Designing a nanobody against a QdtA cupin protein

The target is a sugar 3,4-ketoisomerase QdtA cupin domain-containing protein from Bacteroidota, possibly a single domain of it.

Target sequence: MENLPKIIQGGAHTDQRGTIKFVNDFDMKQVRRFYCIVHPDISTIRAWRAHKLEQRWFYVSKGVFKVKLICIDDWENPNPVLAQQTIVLNAAENQVLHIPVGYASGLQALEEDSEMIIFADSDITNAKNDDYLFPVNYFGEWEE

Starting nanobody: EVQLVESGGGLVQAGGSLRLSCVASGITLDDLNLAWYRQPPGNERDWVATINNNRILYADSVKGRFTVSRDNAKNTLYLQMNSLEPEDTATYYCWDDDFDIWGQGTLVTVSS

This is the structural model for those sequences.
Amino acid sequence: MENLPKIIQGGAHTDQRGTIKFVNDFDMKQVRRFYCIVHPDISTIRAWRAHKLEQRWFYVSKGVFKVKLICIDDWENPNPVLAQQTIVLNAAENQVLHIPVGYASGLQALEEDSEMIIFADSDITNAKNDDYLFPVNYFGEWEE
Amino acid sequence: EVQLVESGGGLVQAGGSLRLSCVASGITLDDLNLAWYRQPPGNERDWVATINNNRILYADSVKGRFTVSRDNAKNTLYLQMNSLEPEDTATYYCWDDDFDIWGQGTLVTVSS
Repeated sequence: MENLPKIIQGGAHTDQRGTIKFVNDFDMKQVRRFYCIVHPDISTIRAWRAHKLEQRWFYVSKGVFKVKLICIDDWENPNPVLAQQTIVLNAAENQVLHIPVGYASGLQALEEDSEMIIFADSDITNAKNDDYLFPVNYFGEWEE
Repeated sequence: EVQLVESGGGLVQAGGSLRLSCVASGITLDDLNLAWYRQPPGNERDWVATINNNRILYADSVKGRFTVSRDNAKNTLYLQMNSLEPEDTATYYCWDDDFDIWGQGTLVTVSS
């Protein structure tokens, strides 16, 4: 398995009753928990949270999020000049972003009241033990 | 209501030491991702140190001089500051990442 983030593409089905959105290729067998992040405006930055052992799946249910990802090289003292990958997740695209183990993530809504559901393969106890926090500008200035 | 309250700031001569305390109420600190920040006069807030799951990360400017610890029985986060320099003059804040809660700050002045 390659250790790279990837998009799992879903779809939508619309009739006069409304729309059903789905991501059928998202294999949820490993999922142990989920939570929802709501950012009311675009000024809030939530960065950097990393997991050495946990995989995550990001699904934007409303609005748009910019997601920045960093593959951590040294869990005690990461290189402050690591490559960053930027991915924009739009609810209209019906996509799930898979984030392998070993990544730090940062989040910023690009529309007011954006909502993201995050699925993870660790239970809450193991997730707490695998939670690595770095300050927002540890890897350089965020604002772009 | 959840609050973080810093204390222990004051005036100290260069080379001296201070210990700052951050006492939480309304939440339990033992599970939280916590940090110390400082704001020098007329400048933006700078990161000082972070503690999560007893892993501690320091800004380069304070490594070897500052020590973070947590006393879960007292629901208190500490910042021990040794070998203080005039450049350490700032208002010091504790911050909780999980709830995005800041304390009111405590002023540290280091005179030459």

The site joins a target strand carrying Ala47, Trp48 and Arg49 with the stretch from Lys128 to Tyr138, which begins charged and polar and turns largely aromatic and hydrophobic. Both chains are numbered sequentially, without an antibody scheme, and every mutation is in the binder. All structures here are models, and the effects on binding are estimates that no experiment has tested.

What do R55N in CDR2 and D97F in CDR3 do for a starting design that cannot be placed reliably on the target? Predicted binding is far stronger, and this variant becomes the reference, the design that is built on and compared against. Asn55 lies against target Tyr132 and hydrogen-bonds to the Leu133 backbone, while Phe97 covers target Arg46 through Arg49 and Leu133. A ring probably suits that partly nonpolar patch, though either mutation could be responsible.

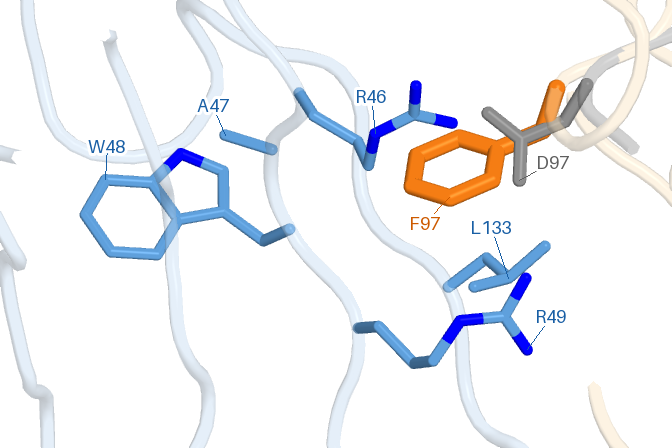
D97F beside target Arg46 to Arg49 and Leu133, with the old side chain gray, the new one orange and target residues blue. Dashes in these pictures mark polar contacts in a single prediction; some don't hold up in repeat predictions, and the text doesn't count them.

Binder Asn54 hydrogen-bonds to the target backbone at Lys128 and Asp131, Leu57 rests on target Phe134, and Asp98 forms a salt bridge with target Arg49. What follows from N54Q, L57F and D98S? The variant is predicted to bind far more weakly and is dropped. It has no dependable pose, so contacts cannot tell us why.

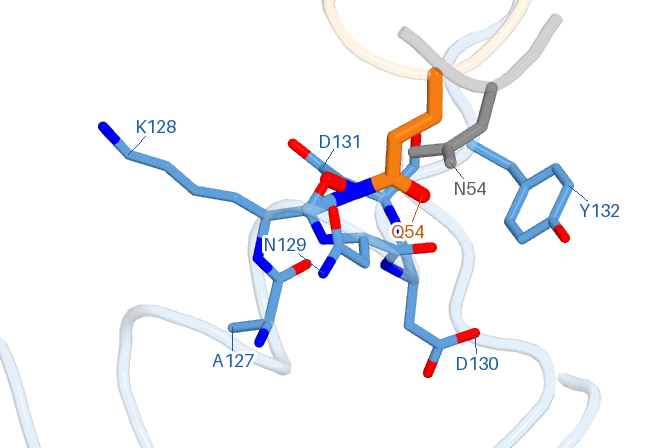
N54Q beside target Ala127 to Tyr132.

How about L57I and F97W, where leucine meets target Phe134 and phenylalanine covers the patch around target Trp48? The pair is predicted to weaken binding, so the reference stays. Ile57 adds target Tyr138, while Trp97 loses Trp48. Either altered shape may fit less well.

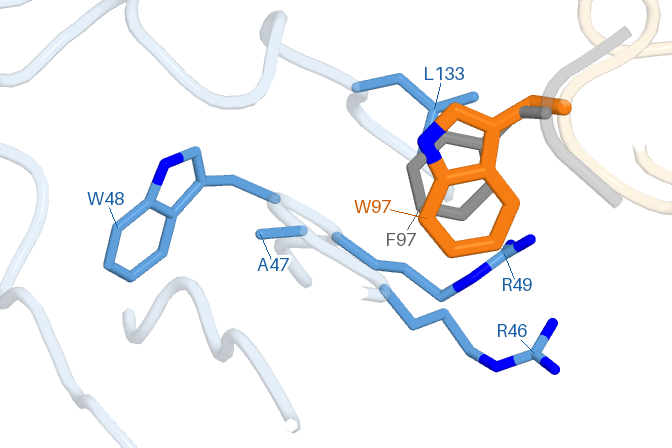
F97W with target Arg46 to Arg49 and Leu133.

Binder Thr28 has no lasting contact, and Asn53 only grazes target Lys128. Do T28P and N53R matter? This variant is predicted to bind more tightly and becomes the reference. Pro28 stays off the target, while Arg53 lies along Lys128, despite their like charges, and hydrogen-bonds to target Asn129. Arginine's reach may help, as might a loop stiffened by proline.

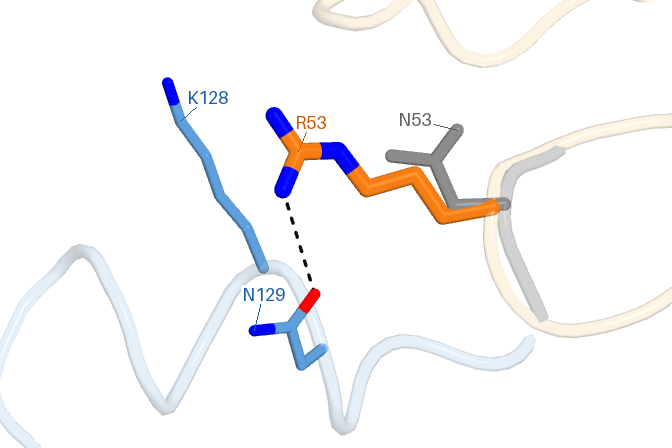
N53R near target Lys128 and Asn129.

What if D31N alters the salt-bridge partner of target Lys128, and N54K replaces the asparagine bonded to the target backbone? Predicted binding is much weaker, and neither mutation is kept. Asn31 hardly reaches Lys128, and Lys54 touches target Asn129 through Tyr132 without the backbone hydrogen bonds. Those lost polar interactions are the likely cost.

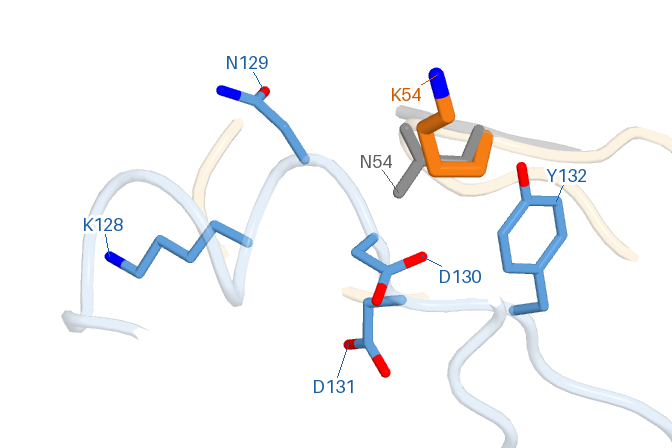
N54K beside target Lys128 to Tyr132.

Binder Arg53 contacts target Lys128 and Asn129, Leu57 meets target Phe134, and Asp98 pairs with target Arg49. Where do R53Y, L57I and D98E lead? They are predicted to weaken binding greatly and are discarded. Tyr53 keeps Asn129 but loses Lys128, and Ile57 keeps Phe134. Glu98 retains the salt bridge but nears the negative target Asp131. Repulsion may contribute, though these small shifts hardly explain so large a loss.

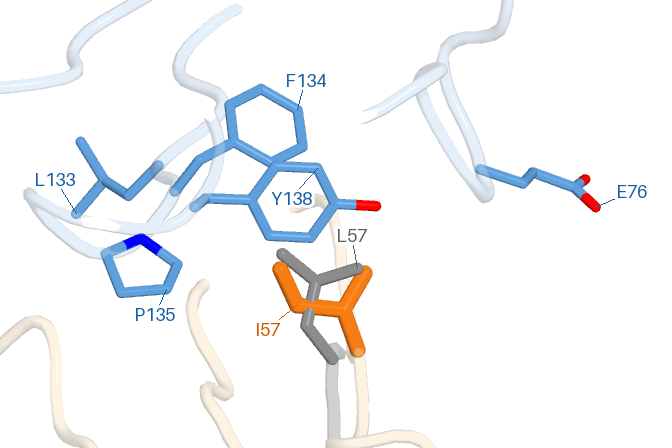
L57I among target Glu76, Phe134, Pro135 and Tyr138.

Binder Thr50 skims target Leu133 and Pro135, Asn52 hydrogen-bonds to the backbone of target Asp131, and Phe99 has no stable contact. What would you expect of T50V, N52G and F99Y? Predicted binding is stronger, and all three enter the reference. Val50 settles on Pro135, while Gly52 and Tyr99 make no lasting contact. Binder Arg53 now forms a salt bridge with Asp131, though it also nears target Arg49, and binder Asp46 hydrogen-bonds to target Asn137. Valine plausibly suits the nonpolar proline ring, and glycine may let CDR2 rearrange.

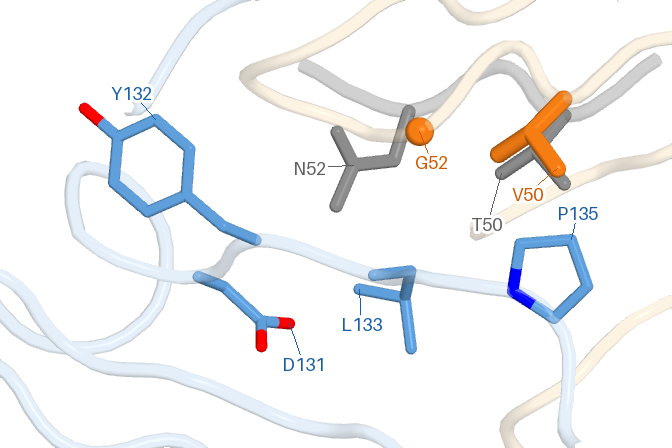
T50V and N52G with target Asp131, Tyr132, Leu133 and Pro135.

Binder Asp31 and Asp98 pair with target Lys128 and Arg49, and Phe97 sits on target Ala47, Trp48, Arg49 and Leu133. How do D31N, F97Y and D98V fare? The variant is predicted to bind more weakly and is set aside. Both salt bridges vanish, and Tyr97 trades Trp48 for target Arg46. Any of these losses could account for it.

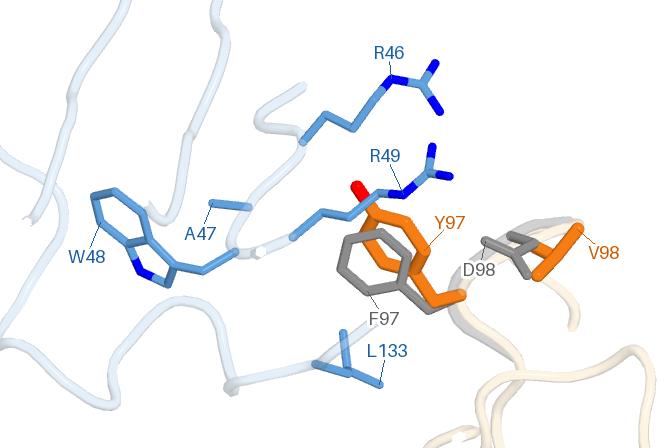
F97Y and D98V beside target Arg46 to Arg49 and Leu133.

What about N54Q and L57F with binder Asp98 left alone, given that Asn54 holds the target backbone and Leu57 now touches target Phe134 and Tyr138? Predicted binding is far weaker, so the reference stands. Gln54 bonds to the target backbone at Asn129 and Asp131, and Phe57 spreads onto target Pro78 and Pro135, but binder Arg53 loses its salt bridge and binder Trp47 leaves Tyr138. The larger side chains may push their neighbors out of position.

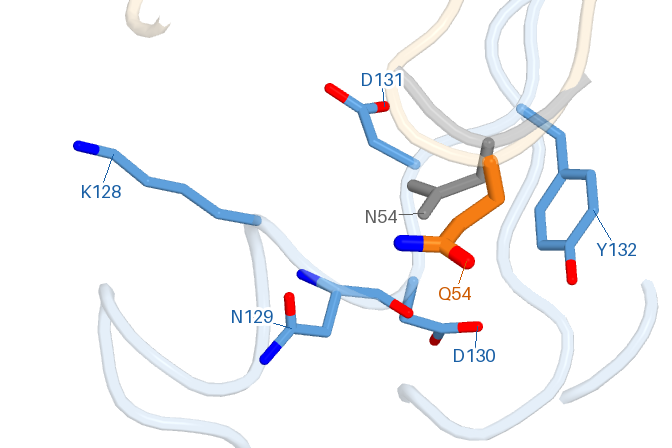
N54Q against target Lys128 to Tyr132.

Binder Asp31 pairs with target Lys128, Val50 touches target Pro135, and Asn55 engages target Tyr132 and Leu133. What comes of D31W, V50T and N55Y? They are predicted to weaken binding sharply and are not carried forward. Tyr55 preserves the asparagine's contacts, but Trp31 meets Lys128 without a charge, Thr50 loses Pro135, and binder Arg53 loses its salt bridge. Poorer charge pairing and nonpolar packing probably both contribute.

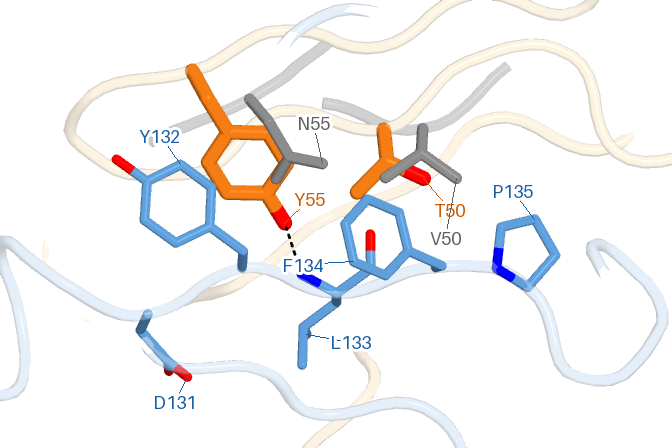
N55Y and V50T along target Asp131 to Pro135.

Suppose N55I and L57I replace the residues that meet target Tyr132, Leu133, Phe134 and Tyr138. What then? Predicted binding is weaker, leaving the reference unchanged. Ile55 touches target Glu76 and Tyr132, and Ile57 adds target Pro135, but the hydrogen bond to Leu133 disappears, as does binder Arg53's salt bridge. Extra packing apparently fails to replace these polar links.

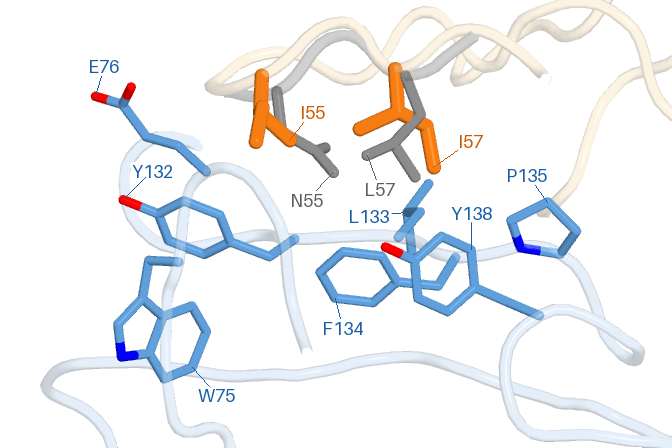
L57I and N55I with target Glu76, Tyr132 to Pro135 and Tyr138.

What happens when F97M replaces the ring on the target's Trp48 patch and D98G replaces the partner of target Arg49? The variant is predicted to bind much more weakly and is dropped. Met97 touches the same residues as phenylalanine, while Gly98 only brushes target Arg46 and Arg49. The missing salt bridge is a likely cause, perhaps along with a floppier CDR3.

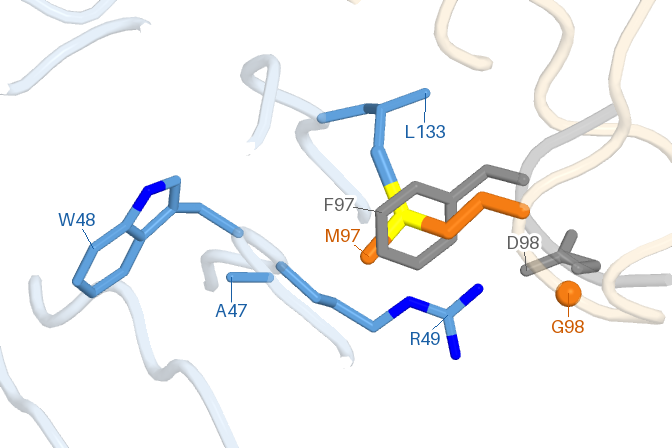
F97M and D98G near target Ala47 to Arg49 and Leu133.

And if D31H, F97L and D98P change that same ring along with the acidic partners of target Lys128 and Arg49? Predicted binding is far weaker, and the reference holds. His31 loses its contact, Leu97 reaches only target Ala47, and Pro98 grazes target Arg46. Lost salt bridges probably compound the thinner packing.

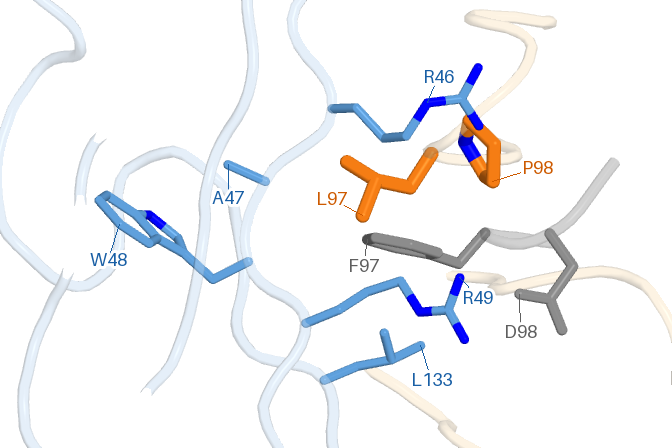
F97L and D98P with target Arg46 to Arg49 and Leu133.

Binder Arg53 pairs with target Asp131 while lying near target Arg49, and Asn54 bonds to the target backbone. How do R53F and N54S compare? Predicted binding is about the same, so the reference is retained. Phe53 rests on target Lys128 and Asp131, and Ser54 hydrogen-bonds to the target backbone from Asn129 to Asp131. Small, polar serine seems able to stand in for asparagine, and ring packing may offset the lost salt bridge.

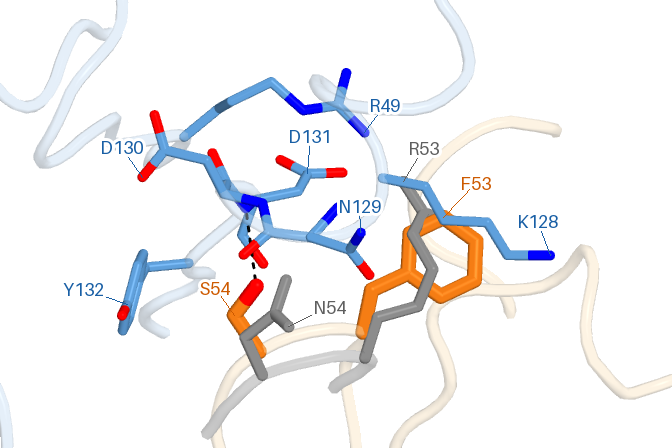
N54S and R53F beside target Arg49 and Lys128 to Tyr132.

Binder Asn33 hydrogen-bonds to target Asp131 and touches target Leu133, which Phe97 also contacts along with the Trp48 strand. What do N33Y and F97L bring? They are predicted to weaken binding greatly, and neither is kept. Tyr33 still bonds to Asp131 and reaches target Arg49, but Leu97 loses Trp48 and Arg49, and binder Arg53 loses its salt bridge. Tyrosine may crowd the site while leucine underfills it.

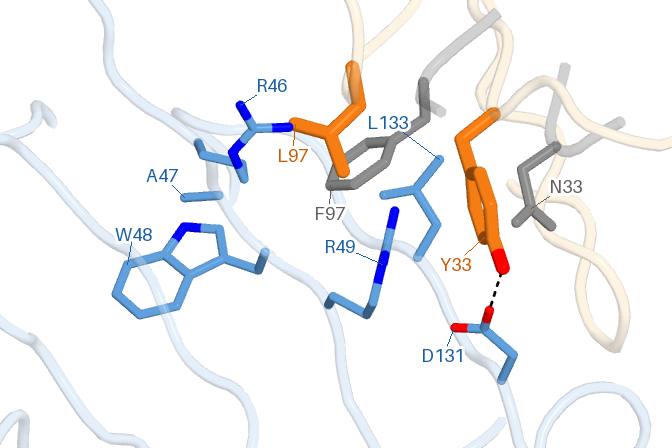
F97L and N33Y among target Arg46 to Arg49, Asp131 and Leu133.

What of N54D and F97Y, at the residues bonded to the target's Lys128 and Asp131 backbone and seated on its Trp48 patch? This variant is predicted to bind more weakly and is set aside. Asp54 bonds to the backbone of target Asp130 and Asp131, and Tyr97 loses Trp48. A negative charge may sit poorly beside those aspartates, and the added hydroxyl may displace the ring.

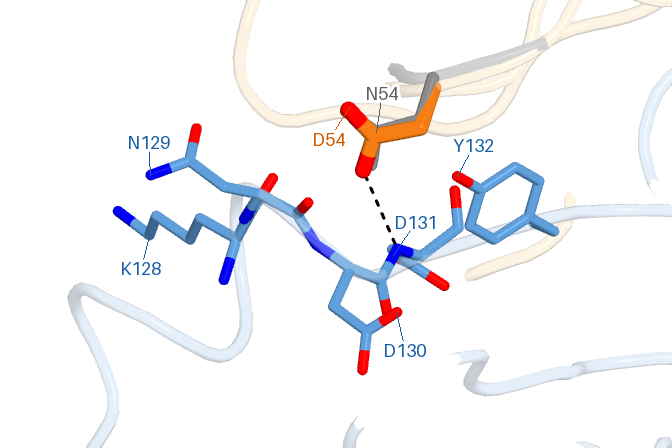
N54D next to target Lys128 to Tyr132.

Binder Leu29 has no stable contact, while Phe97 covers target Ala47 through Arg49 and Leu133. Where do L29V and F97W leave us? Predicted binding is essentially unchanged, and the reference stays. Val29 remains off the target, and Trp97 keeps all the phenylalanine's contacts. Tryptophan therefore seems tolerated here, and its earlier setback may reflect L57I or the different reference.

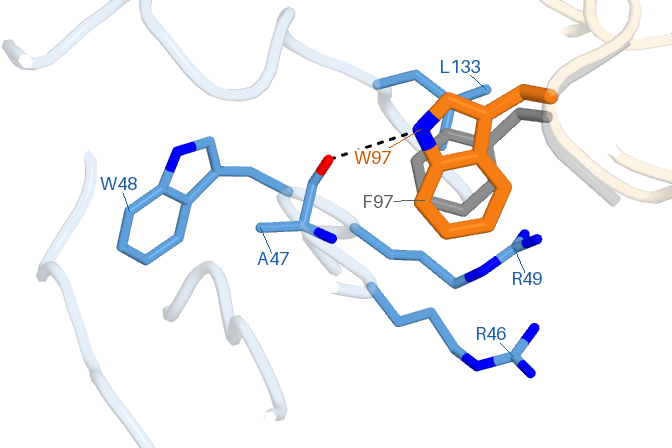
F97W against target Arg46 to Arg49 and Leu133.

The best design overall carries T28P, T50V, N52G, N53R, R55N, D97F and F99Y. Its interface is modeled with confidence, and it is predicted to bind far more tightly than the start.

Final sequence: EVQLVESGGGLVQAGGSLRLSCVASGIPLDDLNLAWYRQPPGNERDWVAVIGRNNILYADSVKGRFTVSRDNAKNTLYLQMNSLEPEDTATYYCWDFDYDIWGQGTLVTVSS

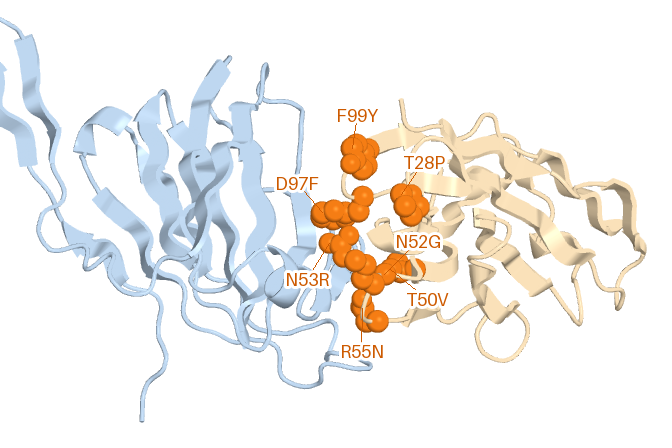
The whole final complex, with the target pale blue, the binder pale orange and side chains that differ from the start as orange spheres.

So what does this target want? Since mutations always come in groups here, each preference is an inference. The predictions favor phenylalanine, or possibly tryptophan, at binder position 97, over target Ala47, Trp48, Arg49 and Leu133, with binder Asp31 and Asp98 answering the charges of target Lys128 and Arg49. They favor compact, neutral hydrogen-bonding residues along the target's Lys128 to Leu133 stretch: asparagine at binder positions 33 and 55, and asparagine or serine at 54, next to arginine or phenylalanine at 53. Binder Val50, Leu57 and framework Trp47 cover the hydrophobic surface of target Phe134, Pro135 and Tyr138, while binder Asp46 and Trp47 hydrogen-bond to target Asn137.

The predictions disfavor variants that remove the acids at binder positions 31 and 98, lengthen or charge 54, put bulky residues at 33 or 55, replace Leu57 with isoleucine or phenylalanine, or place leucine, methionine or tyrosine at 97.